# Fitting a minibinder to an Apea-like HEPN domain-containing protein

The binder covers a mixed surface on its target, an Apea-like HEPN domain-containing protein: a partly hydrophobic helix face, strands with accessible backbone, and loops bearing prolines and charged side chains.

Target sequence: MKMRFYCLECESVSPIDVEINEKSDYVLTCPNGHRRNYLLQLKQFELLYELGAHALIDGYTREAVTSFAVSVERLYEYCIKIFMIKSGVSKDVRDRTFKMISNSSERQLGAFYFLYLNEFKESPEPIKNEMVNFRNKVTHKGEIPSYKDTLAYAEYIFNYIIKNLRQLRTINNIDHYELQYYSDYQVNPNFHTDTLNGNPPIGNVISTMIGTSSGDMDFIDRDFTVQFQKLKSRQERWLFN

Starting binder, 69 residues: MKERYLKALEKLEKLVKKYFGKKERKEYLKMLKRVRKRVENGEIDEETFQMIKSLYFGIIFYFFRIENN

Modelled complex:
């Protein structure tokens, strides 16, 4: 898969073929020979949504629905782990406990509901029954959904993810907890040794429809139609911007 | 928009001066100076935004790993 990497020495963006894996830290060399550590600013639920959007554009509607649905499941995992980090639960204990529910989307949903309630003192809004039924027909019964119905699902899931991310960002000190999540789950333990050469890592920004960004420059206020049109107008569909 | 980017760069410069050692500080401030020149020259586009966010995340995460390891 091609990604665009910014090289500080060249002051330009270069496309580089990389293999996406479970980690977000890369050691890459630009076309002009400049070697750096890169940190992909990309969450798994965000990636899965983006892959679903690409599948929808290409007419693979069943695959799109599956990727959108799994994106939501990874969002629950992300939020559960953020809530546990905030509560001071060590990584070892978090991981052992999550493993007890990792094979059950219903148990993960239940955990998300009550952790959300405990944090925000209000019930989360559930996915509409109509959308749950639509997903179940596609996933469990192998139905090939229409483009129109898949687009409606895509927009619903987009807004659902954004709404929950906005709520999550109301947590005091949220950037710290998100950095801890990134450090614990997305970066190799030995990453910091590669940066001791006096060269800072490059936090490679990935332009996706969800567009999660951490830190004070995060501007999560996204419209599905605008973002979907941006994705459709790209000349290279699998190249992240 | 220019003012917003310059404000973000000022914040990054303060973080670098506060938290990084002498060697890393020099390298980070050199990089921020290049980005600042682009913003001052009116190069306020998606690439400039990506440069600022990339440096921001890289600096913040590098500090986070040092402090939490």
């Amino acid at each position: 898969m091609k990604m665009r990497f910014y090289c500080l020495e060249c002051e330009s963006v270069s496309p580089i073929d990389v293999e996406i894996n479970e980690k977000s830290d890369y050691v890459l060399t630009c076309p002009n020979g400049h070697r750096r550590n890169y940190l992909l600013q990309l969450k798994q639920f965000e990636l899965l949504y983006e892959l679903g959007a690409h599948a929808l554009i290409d007419g693979y509607t069943r695959e799109a629905v599956t990727s959108f649905a799994v994106s939501v499941e990874r969002l629950y995992e992300y939020c559960i782990k953020i809530f546990m980090i905030k509560s001071g639960v060590s990584k070892d204990v978090r991981d052992r406990t999550f493993k007890m529910i990792s094979n059950s989307s219903e148990r993960q949903l239940g955990a998300f509901y009550f952790l959300y309630l405990n944090e925000f003192k209000e019930s989360p809004e559930p996915i509409k029954n109509e959308m749950v039924n639509f997903r179940n027909k596609v996933t469990h019964k192998g139905e090939i959904p229409s483009y129109k119905d898949t687009l409606a699902y895509a927009e619903y899931i987009f807004n659902y993810i954004i709404k929950n991310l906005r709520q999550l960002r109301t947590i005091n000190n949220i950037d710290h907890y998100e950095l801890q999540y990134y450090s614990d789950y997305q970066v190799n333990p030995n990453f910091h040794t590669d940066t001791l050469n006096g060269n800072p890592p490059i936090g490679n920004v990935i332009s996706t429809m969800i567009g999660t960004s951490s830190g004070d420059m995060d501007f999560i206020d996204r419209d599905f139609t605008v973002q979907f049109q941006k994705l459709k107008s790209r000349q290279e569909r699998w190249l992240f911007n | 928009m220019k003012e917003r980017y310059l404000k973000a760069l000022e914040k990054l410069e303060k973080l670098v001066k506060k938290y990084f050692g002498k060697k890393e500080r020099k390298e980070y401030l050199k990089m921020l100076k290049r980005v600042r020149k682009r913003v001052e020259n009116g190069e306020i586009d998606e690439e400039t935004f990506q440069m600022i966010k990339s440096l921001y995340f890289g600096i913040i995460f590098y500090f986070f790993r040092i402090e939490n390891n």

All structures and binding effects here are computed predictions, not laboratory measurements. Each candidate modifies the current lead, initially the starting binder. Changes always refer to binder residues.

## Gly58 to Leu, Phe64 to Gln

Q: How does this helix 3 pair fare?

A: Predicted binding is weaker. Gln64 hydrogen-bonds to target His176 but loses the ring's contact with target Gln180. Leu58 presses against target Pro201 and Gly203, which glycine only grazed. The binder shifts and its Ser54 loses a backbone hydrogen bond to target Gly203, suggesting crowding.

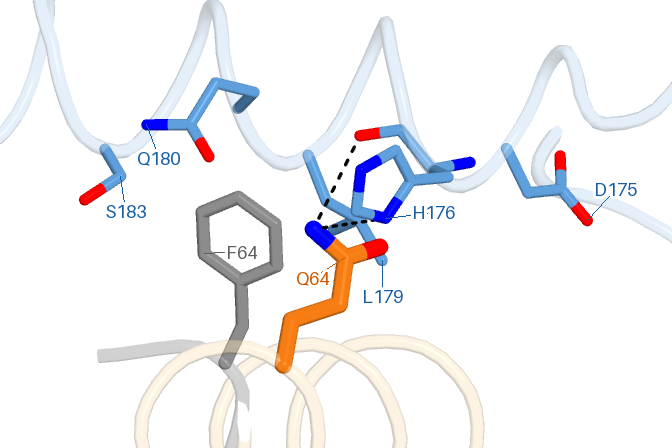
Phe64 to Gln near target His176, Leu179 and Gln180, with the old side chain gray, the new orange and target residues blue. These views use one predicted model apiece and draw its polar contacts as dashes; the text goes by what most predictions agree on, which may be fewer bonds.

## Arg38 to Tyr, Ser54 to Tyr

Q: What do tyrosines in helices 2 and 3 do?

A: They weaken predicted binding, and the binder cannot be placed reliably. Arg38 was peripheral, whereas Ser54 hydrogen-bonded to target Gly203, where a ring may not fit.

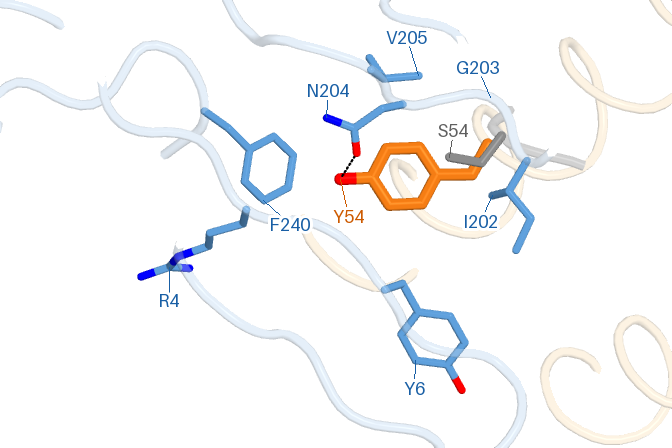
Ser54 to Tyr near target Gly203 and Val205.

## Ile60 to Val, Phe64 to Val

Q: What follows from shrinking these helix 3 residues?

A: Predicted binding is about the same. Position 60 still skims target Leu179. Val64 keeps packing against that leucine while losing target His176 and Gln180, so the ring appears dispensable.

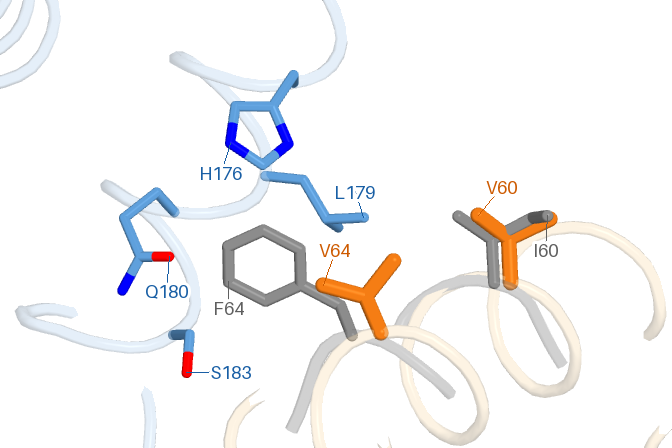
Ile60 to Val and Phe64 to Val near target Leu179.

## Tyr28 to Ala, Glu47 to Asp, Arg65 to Pro

Q: How do these changes across helices 2 and 3 compare?

A: Predicted binding is far weaker, with no dependable placement. The original residues contacted target Pro200, Val13 and Ser183, respectively. Lost ring packing and proline's tendency to disrupt helices could both contribute.

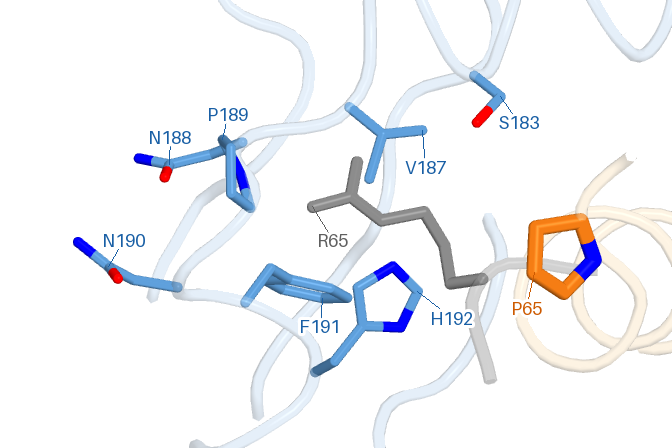
Arg65 to Pro near target Ser183 and Val187.

## Lys11 to His, Met31 to Arg

Q: Does this pair in helices 1 and 2 matter?

A: Predicted binding is essentially unchanged. Position 11 stays off the interface. Arg31 preserves methionine's packing against target Leu8, plausibly through its aliphatic stem, and hydrogen-bonds to that residue's backbone.

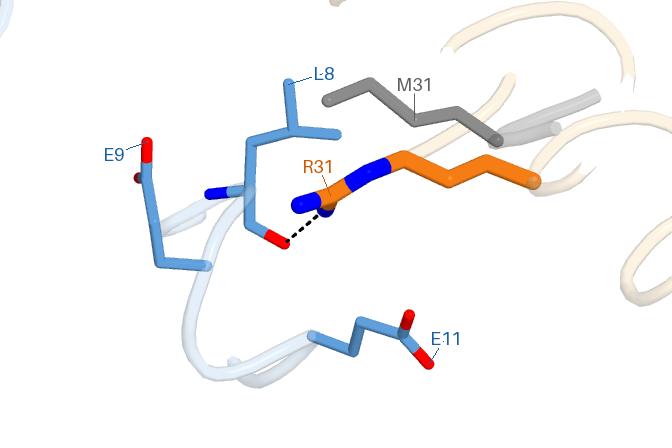
Met31 to Arg near target Leu8, with the old binder overlaid on the new pose.

## Ala8 to Ile, Glu24 to Gln, Gln50 to Lys

Q: What comes of one change per helix?

A: Predicted binding is far stronger, and this becomes the current lead. Where Gln50 made only glancing contact, Lys50 lies against target Val205 and hydrogen-bonds to target Ser207 and the Asn241 backbone. A long stem with a polar tip seems suited there. Gln24 gains contact with target Pro200, while position 8 remains unengaged. No change can be credited alone.

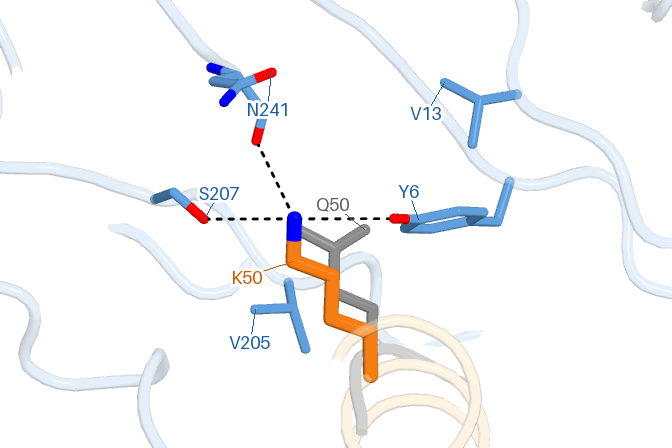
Gln50 to Lys near target Val205, Ser207 and Asn241.

## Glu47 to Asp, Phe57 to Leu, Phe61 to Trp

Q: How does helix 3 take these related side chains?

A: Predicted binding is much weaker. Asp47 loses target Tyr6, and Leu57 retains only target Gln41, giving up Leu39, Tyr182 and Gly203. Trp61 occupies much the same hydrophobic patch but trades target Phe191 for Pro201. Together they may fit less closely.

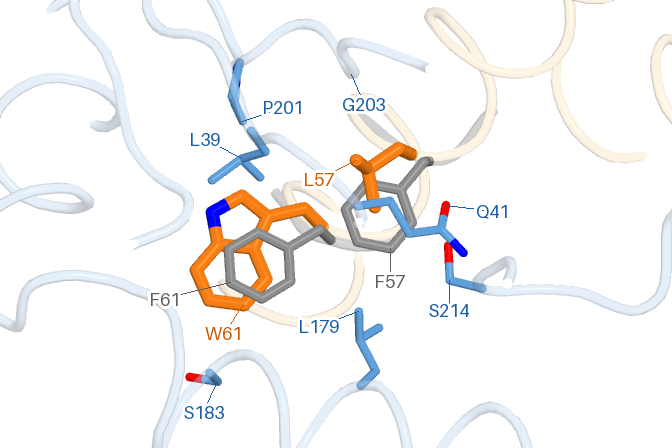
Phe57 to Leu and Phe61 to Trp near target Leu39 and Gln41.

## Leu55 to Arg, Tyr62 to Asp, Phe64 to Ile

Q: What happens with this helix 3 trio?

A: Predicted binding weakens sharply, leaving the pose uncertain. Leu55 and Tyr62 covered target Leu8 and Pro201, nonpolar surfaces that probably disfavor charges. Ile64 seems less suspect, given the earlier tolerance of valine.

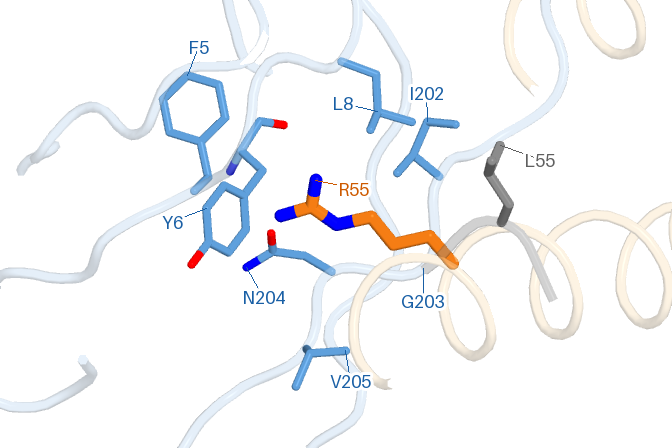
Leu55 to Arg near target Leu8, with the variant overlaid on the earlier pose.

## Met31 to Leu, Phe49 to His

Q: Where does this pair in helices 2 and 3 rank?

A: Predicted binding is stronger, and both changes join the current lead. Leu31 keeps target Leu8 but drops Ile202; His49 loses phenylalanine's faint contact with target Ser214 and Gly215. These contacts do not explain the gain, though elsewhere binder Lys30 forms a salt bridge with target Glu9.

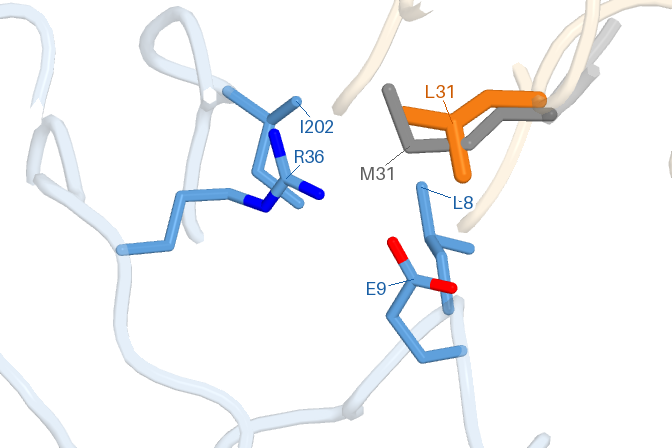
Met31 to Leu near target Leu8 and Ile202.

## His49 to Met, Phe64 to Gln, Arg65 to Thr

Q: What is the effect of reworking helix 3 this way?

A: Weaker binding is predicted. Met49 stays unengaged, Gln64 hydrogen-bonds to target His176 and Gln180, and Thr65 exchanges the bond to target Ser183 for packing against Thr195 and Leu196. The new bonds apparently cannot offset the losses, which include binder Lys50's bond to target Ser207.

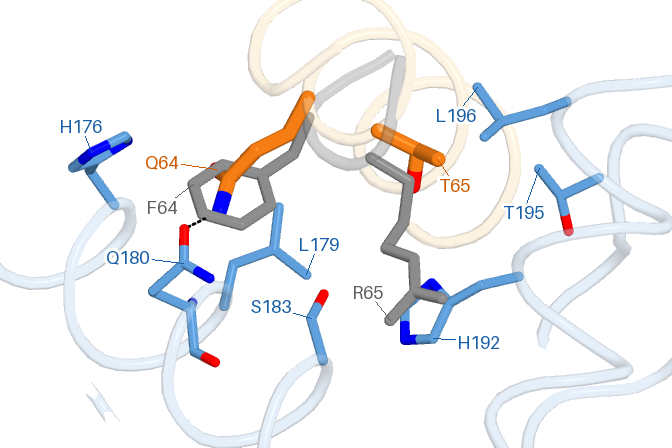
Phe64 to Gln and Arg65 to Thr near target His176, Gln180 and Ser183.

## Gln24 to Tyr, Glu46 to Leu, Phe64 to Leu

Q: How do helices 2 and 3 respond?

A: Predicted binding is far weaker. Tyr24 extends from target Pro200 to Gly198 and Asn199, Leu46 loses a marginal contact, and Leu64 holds only target Leu179. Binder Lys30's salt bridge disappears. Since valine at 64 was tolerated, reduced packing there hardly explains so large a drop.

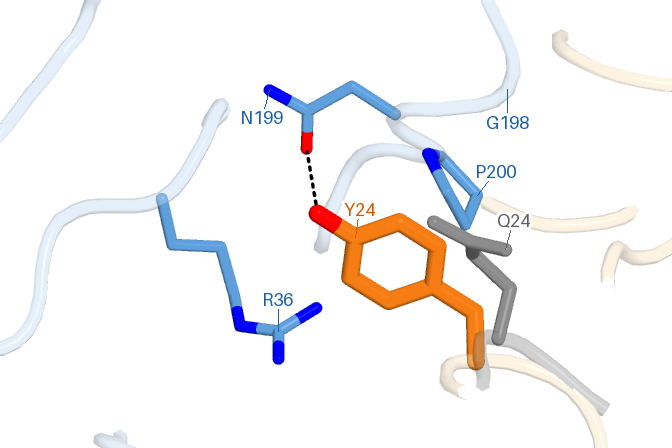
Gln24 to Tyr near target Gly198, Asn199 and Pro200, with the old binder overlaid on the new pose.

## Phe57 to Val, Ile60 to Val, Phe61 to Val

Q: What do three valines do in helix 3?

A: They make predicted binding much weaker. Val57 trades target Tyr182 for Gly203, and Val60 keeps target Leu179. Val61 loses target Leu179, Ser183, Val187 and Phe191, suggesting it is too small for this patch.

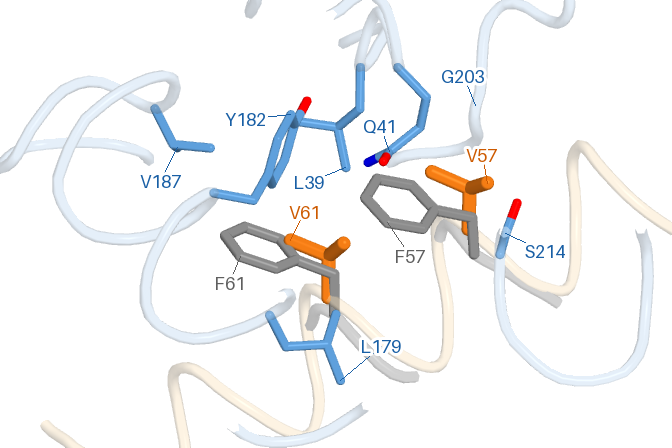
Phe57 to Val and Phe61 to Val near target Leu39, Tyr182 and Val187.

## Gln24 to Ala, Phe57 to Glu

Q: What about trimming helix 2 and adding charge to helix 3?

A: Predicted binding holds roughly steady. Ala24 still meets target Pro200, while Glu57 keeps only target Gln41. New contacts, including a salt bridge from binder Lys11 to target Asp216, may compensate for the missing ring.

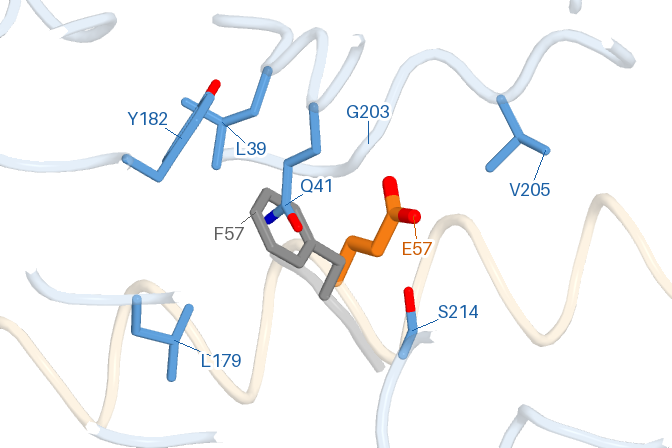
Phe57 to Glu near target Leu39, Gln41 and Tyr182.

## Lys30 to Asn, Gly58 to Leu

Q: How does this candidate compare?

A: Its predicted binding is weaker. Asn30, in helix 2, loses the salt bridge to target Glu9. Leu58 adds packing, but binder Ser54 again loses its backbone bond to target Gly203, consistent with limited room beneath helix 3.

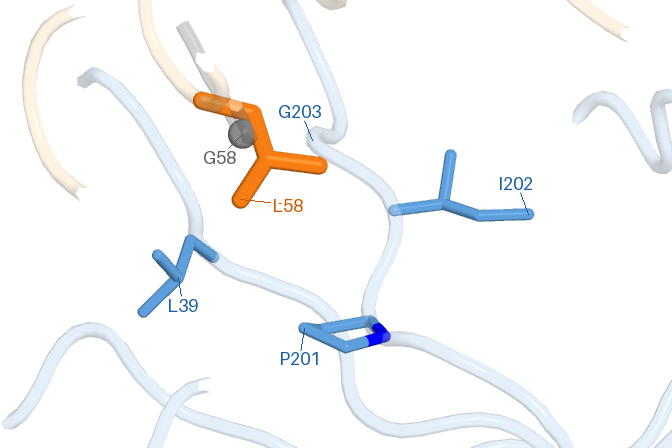
Gly58 to Leu near target Leu39, Pro201 and Gly203.

## Arg38 to Ile, Lys50 to Phe, Phe57 to Tyr

Q: What results from this combination?

A: Far weaker binding is predicted. Position 38 remains off the interface. Phe50 gives up lysine's hydrogen bonds and packs around target Tyr6, while Tyr57 leaves target Leu39 and Tyr182 and bonds to the Ser213 backbone. The binder shifts, perhaps to accommodate these rings.

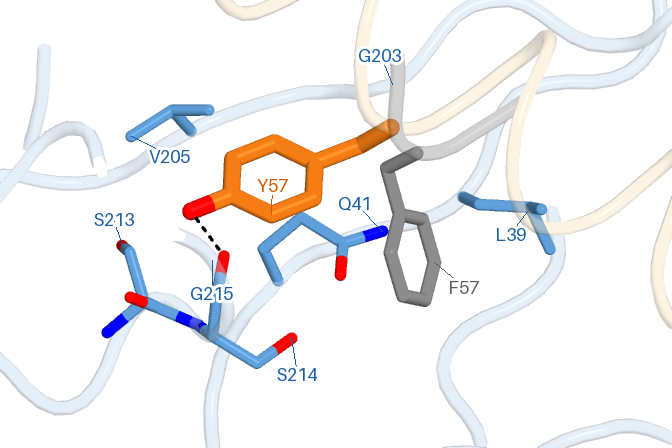
Phe57 to Tyr near target Gln41, Val205 and Ser213.

## Lys50 to Ile, Arg65 to Leu

Q: What if two helix 3 charges become hydrophobic?

A: Predicted binding weakens. Ile50 packs near target Val13 and Leu65 near target Leu196, but neither side chain can hydrogen-bond. That packing seemingly fails to replace the bonds to target Ser207, Asn241 and Ser183.

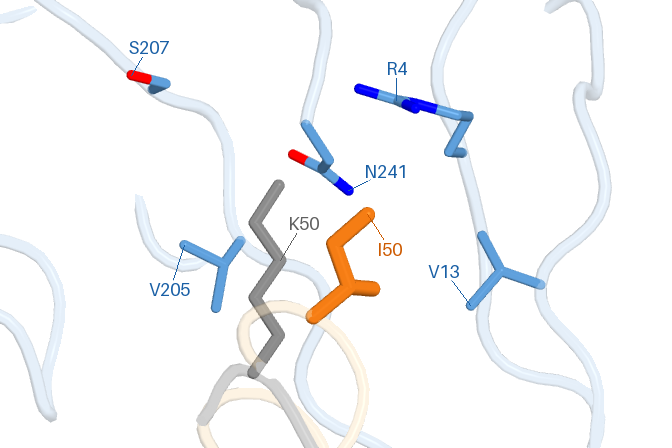
Lys50 to Ile near target Val13, Ser207 and Asn241.

## What this target wants

The best design carries Ala8 to Ile, Glu24 to Gln, Met31 to Leu, Phe49 to His and Gln50 to Lys, with far stronger predicted binding than the start.

Final sequence: MKERYLKILEKLEKLVKKYFGKKQRKEYLKLLKRVRKRVENGEIDEETHKMIKSLYFGIIFYFFRIENN

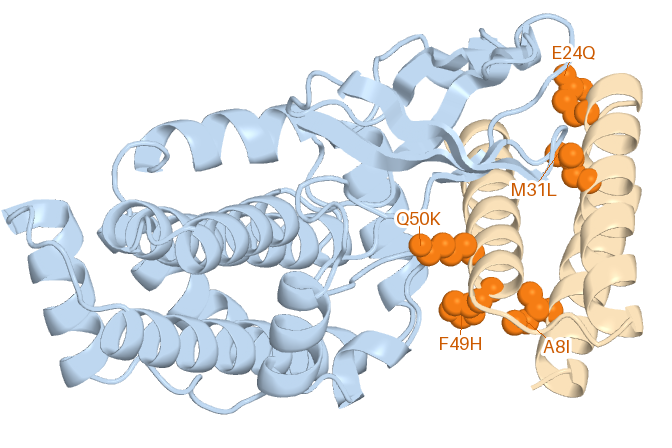
The final complex, with the target pale blue, the binder pale orange and changed side chains as orange spheres.

The predictions favor an interface carried by binder helix 3, although grouped changes leave individual roles inferred. It pairs a long hydrogen-bond donor, Lys50, with target Ser207 and Asn241; small Ser54 and Gly58 with the strand at target Gly203; and aromatic Phe61 with the patch around target Leu39 and Tyr182.

In support, the predictions favor hydrophobic binder residues at 31 and 55 against target Leu8, tyrosines at 28 and 62 over the target's prolines, Lys30 opposite target Glu9, and Arg65 near target Ser183. Binder positions 57 and 64 can lose their rings in some combinations, without benefit. The predictions argue against bulk at 54 or 58, charge at 55 or 62, a small residue at 61, hydrophobic replacements at 50 and proline at 65.